Minibinder mutants against a Micromonospora carrier domain

A serine at the start of a helix marks this site on the target, a carrier domain-containing protein from Micromonospora. It lies in a DSL motif, where carrier domains typically bear their phosphopantetheine arm.

The target sequence is: MTGLPEPTGLHEPVAAILRDEVLAAVLPGLDVQPTANLFESGADSLALIRLVNRANRVFEVEVDAAAFFQQPTSDVLTRLVVDQLQGGTGPGAAQ

The starting design is a helical minibinder of 66 residues: SPLTKRQIEILRNFFRNIFLLMFVKKYGTEKALIKEINELIEEVDEPLKPFVRVFKEVAEEWYAAQ

Folding the sequences together gives this model.
Amino acid sequence: MTGLPEPTGLHEPVAAILRDEVLAAVLPGLDVQPTANLFESGADSLALIRLVNRANRVFEVEVDAAAFFQQPTSDVLTRLVVDQLQGGTGPGAAQ
Amino acid sequence: SPLTKRQIEILRNFFRNIFLLMFVKKYGTEKALIKEINELIEEVDEPLKPFVRVFKEVAEEWYAAQ
């Protein structure tokens, strides 16, 4: 079944690493659905910035932080990381 | 890359809209909040420092208006 919106196998392993090494480190004890807004679930703006910073370090990418702040969920963060790992046009390219 | 004017305005609106709900309860005083923000500026990598600086400006403006 190719019902997933992305053909890559990267989404699942990236989501797992984000959960275990990024979310757990910055927001210990927070257990939310991938679509839950992290701000509404108890993360503050500083924590959201720390999430992006740690994701950038763990994956050695530069996530589009402005896009994350517009919809701060873990599945958006996962998608943004996957975009960078799959050779997006580079952090900040064109926009 | 440096933040564009449009990105700065989006971030300012975002930070302003949530500021009262989150930070007055958590930090209590401007000095406590600014200390945390300055520590975060030193903590994050260069591409994120402009984001934290925008948040710092919003916080300072809010307290100045009180």
């Amino acid at each position: 079944m190719t019902g997933l919106p992305e053909p890559t196998g990267l989404h699942e392993p990236v989501a797992a690493i984000l959960r275990d090494e990024v979310l757990a480190a910055v927001l210990p004890g927070l257990d939310v659905q991938p679509t839950a807004n992290l701000f509404e679930s108890g993360a503050d703006s500083l924590a959201l910035i720390r999430l992006v910073n740690r994701a950038n370090r763990v994956f050695e990418v530069e996530v589009d932080a402005a896009a994350f702040f517009q919809q701060p969920t873990s599945d958006v963060l996962t998608r943004l990381v996957v975009d960078q790992l799959q050779g997006g046009t580079g952090p900040g390219a064109a926009q | 890359s440096p933040l564009t004017k449009r990105q700065i305005e989006i971030l300012r609106n975002f930070f302003r809209n949530i500021f009262l709900l989150m930070f007055v309860k958590k930090y209590g005083t401007e000095k406590a909040l600014i200390k945390e923000i300055n520590e975060l500026i030193e903590e994050v990598d260069e591409p994120l420092k402009p984001f934290v600086r925008v948040f710092k400006e919003v916080a300072e403006e809010w307290y100045a208006a009180q």

All structures here are computed, so every effect on binding is a prediction rather than a measurement.

The binder covers a hydrophobic surface that includes target F39, L46, I49, V52 and F69, bordered by the polar D44, S45, R50, N53 and R57. Each mutant is made from and compared with the reference, the best design so far, which is initially the starting design.

The first mutation is V to W at position 44, in the binder loop between helices 3 and 4, where valine rests against target N53. Predicted binding is far weaker. The mutant cannot be placed reliably on the target, perhaps because the loop has no room for an indole.

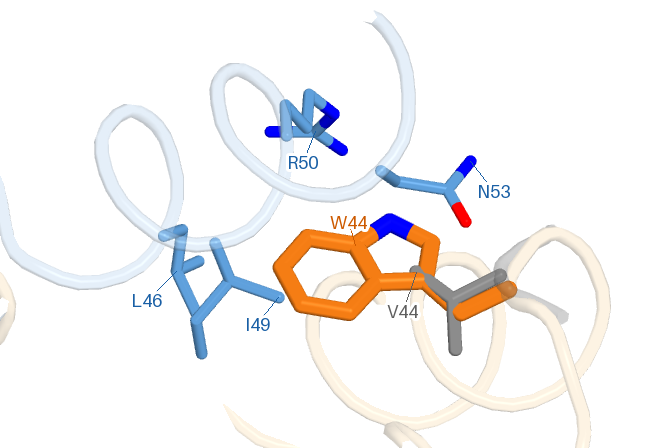
V to W at binder position 44, with the old side chain gray, the new one orange, and target L46, I49, R50 and N53 blue. Each close-up shows one of several predicted models, with close polar atoms joined by dashes; the text follows the consensus of the predictions, so the two can differ.

Next is L to Y at position 40, in helix 3, where leucine lies across target L46, I49 and R50. The calculation strongly disfavors it. No dependable binding mode emerges, and a rigid, hydroxyl-tipped ring probably fits this largely aliphatic patch poorly.

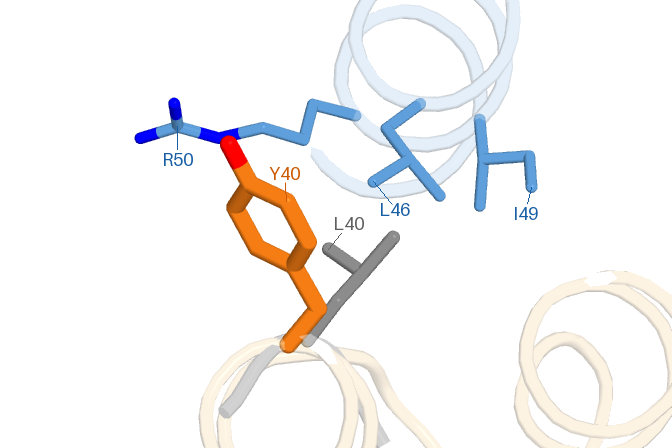
L to Y at binder position 40, with target L46, I49 and R50.

K to R at position 26 alters a helix 2 residue that forms a salt bridge with target D44. Predicted binding is about the same, and the lysine stays. Arginine keeps the bridge, while binder F55 picks up target S45. Either positive side chain appears to serve.

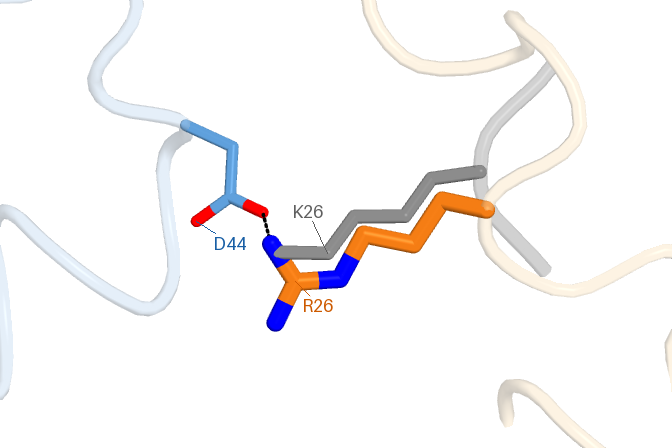
K to R at binder position 26, with target D44.

Y to F at position 27 removes the hydroxyl from a helix 2 ring that only grazes target D44 and L46. This is computed to be neutral and is not kept. The phenylalanine settles against target L46, apparently to little effect.

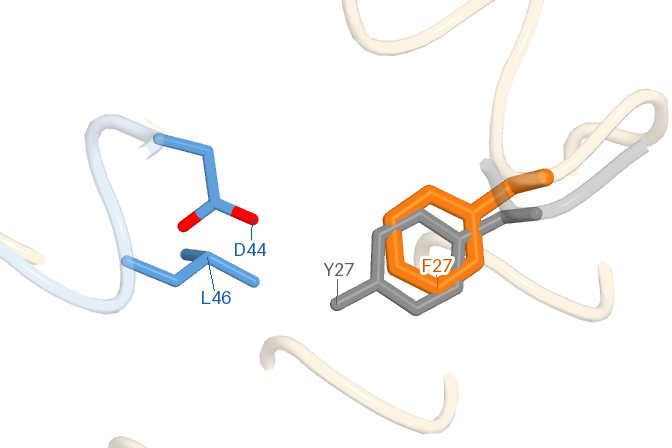
Y to F at binder position 27, with target D44 and L46.

A double mutant combines I to V at position 10, in helix 1, with V to L at position 44. The isoleucine brushes target Q70, and the loop valine meets target N53. The pair is predicted to weaken binding. The binder's placement becomes uncertain; leucine may be too long for the loop, but the two effects cannot be separated.

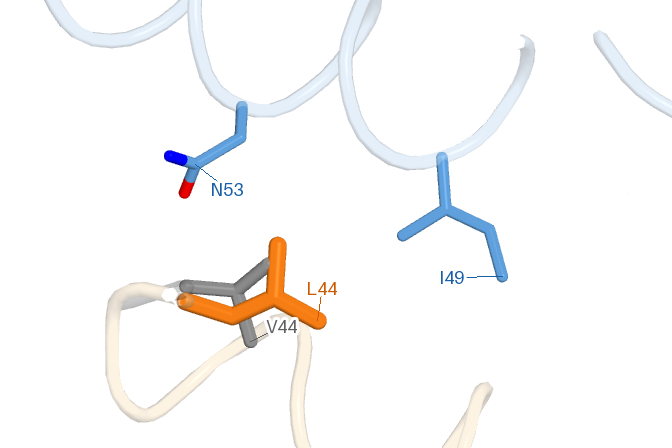
V to L at binder position 44, with target I49 and N53.

E to L at position 36 replaces a helix 3 glutamate that leans on target L46 and pairs with target R50. The mutant is predicted to bind worse. It has no well-defined pose, plausibly because leucine offers hydrophobic surface but cannot replace the salt bridge.

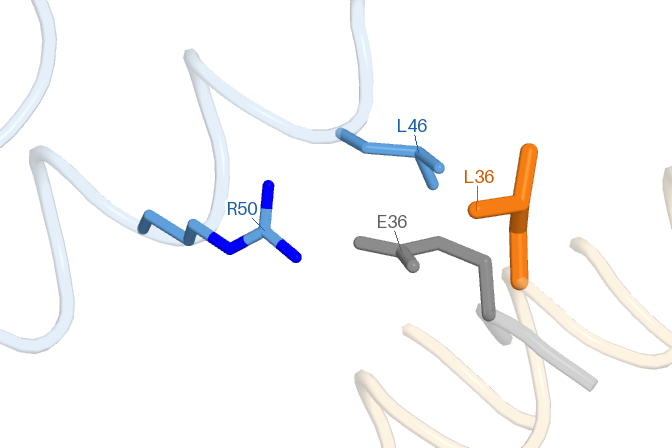
E to L at binder position 36, with target L46 and R50.

F to P at position 19 changes a helix 2 residue with no consistent target contact. The mutation is computed to be favorable, and this mutant becomes the reference. Proline makes no steady contact either, so the contacts do not explain the gain. It may help set the backbone near the start of the helix, where proline is often tolerated.

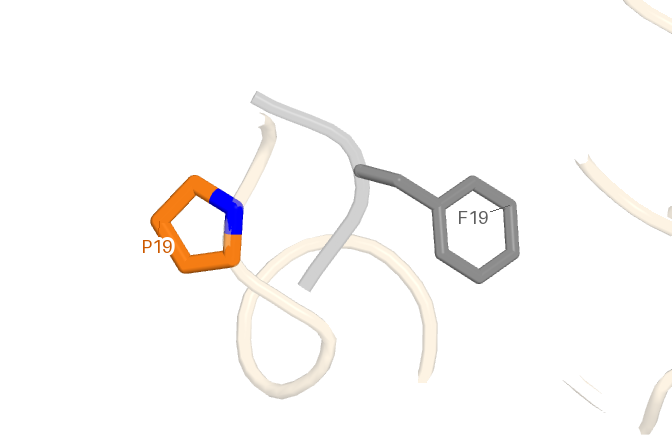
F to P at binder position 19, with no target residue near enough to draw.

F to S at position 14 comes together with V to Y at position 44. The helix 1 phenylalanine sits against target F69, and the valine against target N53. Predicted binding is much weaker, and no convincing complex results. Losing an aromatic contact and crowding the loop could both contribute.

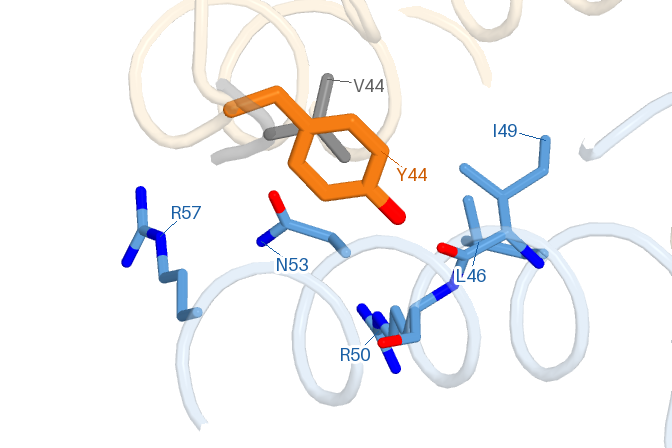
V to Y at binder position 44, with target L46, I49, R50, N53 and R57.

V to T at position 44 keeps the branched shape beside target N53 but exchanges a methyl for a hydroxyl. It is computed to be highly unfavorable. The binder again lacks a reliable pose. Since size hardly changes, the position seems to need nonpolar character as well as compactness.

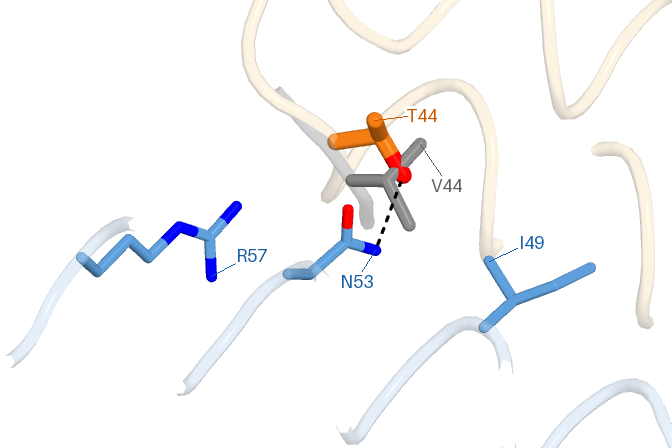
V to T at binder position 44, with target I49, N53 and R57.

Another mutant pairs Y to F at position 27, where tyrosine now skims only target L46, with V to F at position 44, next to target N53. It is predicted to bind far worse, and its position on the target is unresolved. Because the mutation at 27 is neutral alone in the starting design, suspicion falls on the bulky ring at 44.

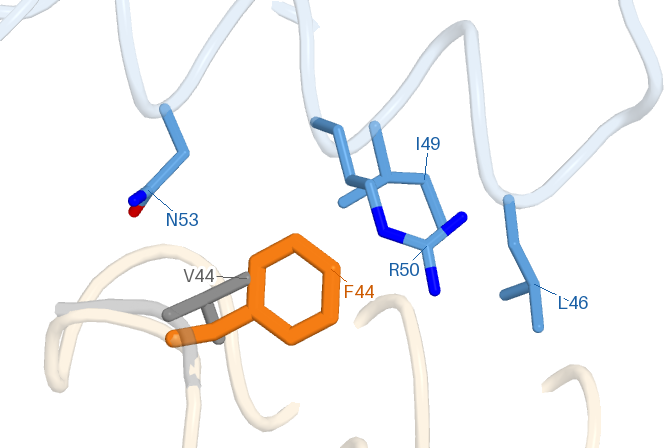
V to F at binder position 44, with target L46, I49, R50 and N53.

F to L at position 55 trims a helix 4 side chain that contacts target L46. This is predicted to strengthen binding and joins P19 in the reference. Leucine touches both target S45 and L46, suggesting that a smaller, more flexible side chain fits the start of that target helix more closely.

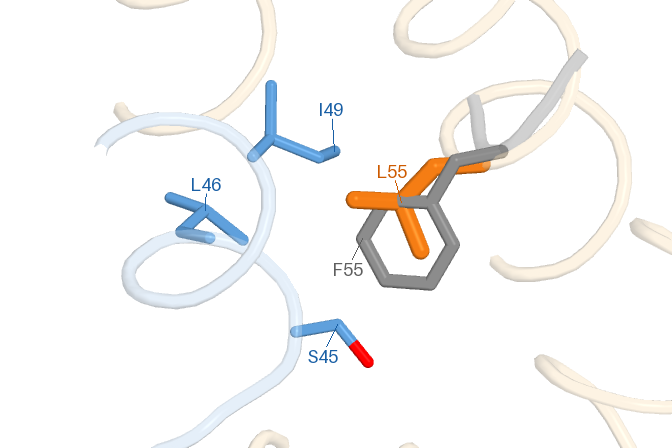
F to L at binder position 55, with target S45, L46 and I49.

E to D at position 43 is then combined with L to Y at position 55. The helix 3 glutamate lies along target R50, forms a salt bridge with it, and has a backbone hydrogen bond to target R57; the leucine covers target S45 and L46. The pair is disfavored by the calculation. Aspartate keeps only the backbone bond, while tyrosine hydrogen bonds to target S45 and still meets L46. The shorter acid's failure to reach R50 is a plausible cost, but so is the return of a ring at 55.

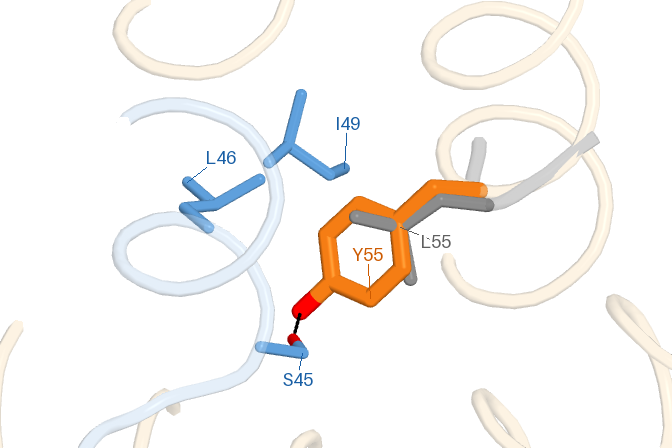
L to Y at binder position 55, with target S45, L46 and I49.

L to M at position 11 changes a helix 1 residue nestled against target F69. Predicted binding is essentially unchanged, and the reference keeps leucine. Methionine gives up F69 for a glancing touch on target A66, so this particular contact seems dispensable.

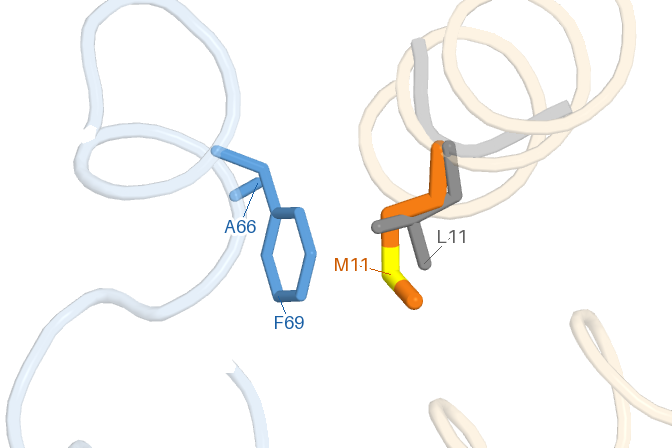
L to M at binder position 11, with target A66 and F69.

V to S at position 44 puts a smaller, polar residue where valine meets target N53. The mutation is predicted to weaken binding greatly. There is no trustworthy pose to inspect, but, as with threonine, a hydroxyl appears to be a poor substitute for valine's nonpolar surface.

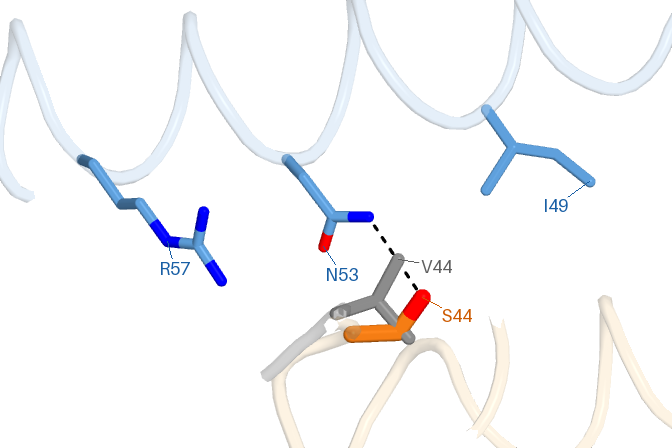
V to S at binder position 44, with target I49, N53 and R57.

F to L at position 23 replaces a helix 2 ring that spans target D44, S45 and L46. Predicted binding is far stronger, and the mutant becomes the reference. Leucine retains target D44 and L46. Elsewhere, binder Q7 gains a contact with target A66, binder F15 with target I49, and binder M22 with target F39. Binder F51 loses target F69, and binder L55 loses target S45 and L46. Such scattered changes suggest that removing the ring lets the whole binder settle differently.

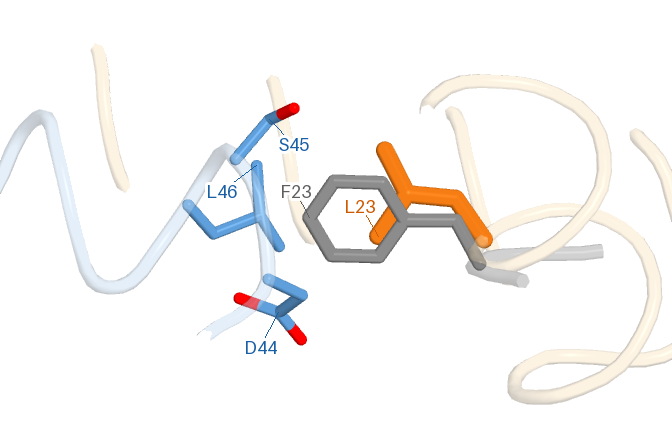
F to L at binder position 23, with target D44, S45 and L46.

M to F at position 22, in helix 2, comes with V to A at position 52, in helix 4. The methionine contacts target F39, and the valine target I49. The pair is favored by the calculation, and both are carried forward. The new phenylalanine has no persistent target contact and the alanine scarcely reaches I49, but binder F14 gains target P72, binder L48 gains target I49, and binder F51 regains target F69. The benefit may come from repacking, and neither mutation can be credited alone.

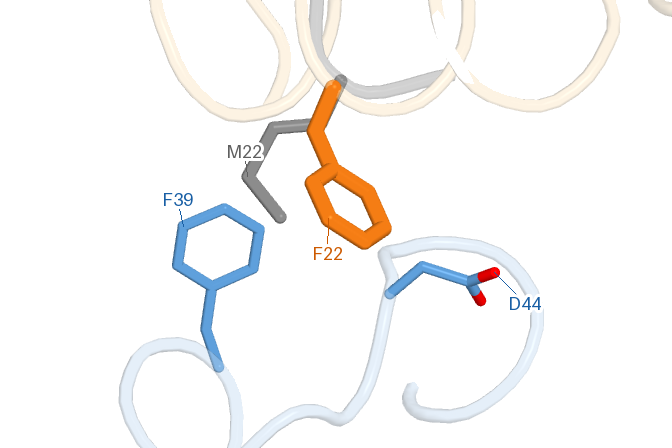
M to F at binder position 22, with target F39 and D44.

L to W at position 48 enlarges a helix 4 residue seated among target I49, V52 and N53. The mutant is predicted to bind much worse. Tryptophan keeps target V52 and N53 and reaches N56, E62, V63 and A65, but leaves I49. Binder F15 also loses target I49, binder F51 loses target A66, and binder E43 loses its backbone bond to target R57. The indole probably gains its reach by pushing the rest of the interface out of position.

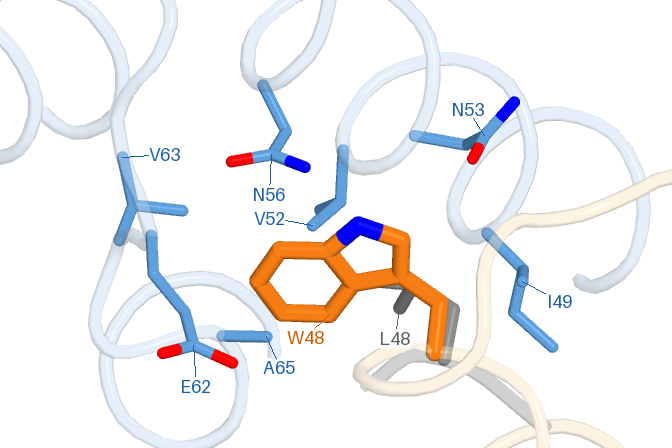
L to W at binder position 48, with target I49, V52, N53, N56, E62, V63 and A65.

The best design overall carries F to P at position 19, M to F at position 22, F to L at positions 23 and 55, and V to A at position 52. It is predicted to bind far better than the start, with a confidently modelled interface in which binder P19 touches target F39 and binder L55 again meets target S45 and L46.

Its sequence is: SPLTKRQIEILRNFFRNIPLLFLVKKYGTEKALIKEINELIEEVDEPLKPFARVLKEVAEEWYAAQ

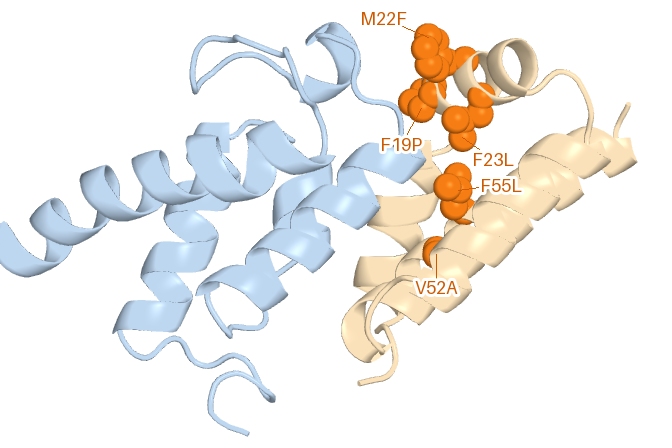
The final complex, with the target pale blue, the binder pale orange, and side chains that differ from the start as orange spheres.

The predictions favor a binder with aliphatic side chains of moderate size along the target helix from S45 to N53: leucines at binder positions 23, 40, 48 and 55, and valine at 44. Aromatic residues find their place around target F69, which binder F14, F15 and F51 all contact, although none is tested alone. At the edges, the models favor a positive residue at binder position 26 facing target D44, and retaining glutamate at 36, though its bridge to target R50 is absent from the final model. Binder E43 and D45 supply the acids that pair with target R50 and R57.

The things to avoid, by the same predictions, are rings in place of those four leucines and anything larger or more polar than valine at binder position 44. Along this target helix, a close fit appears to matter more than touching additional residues.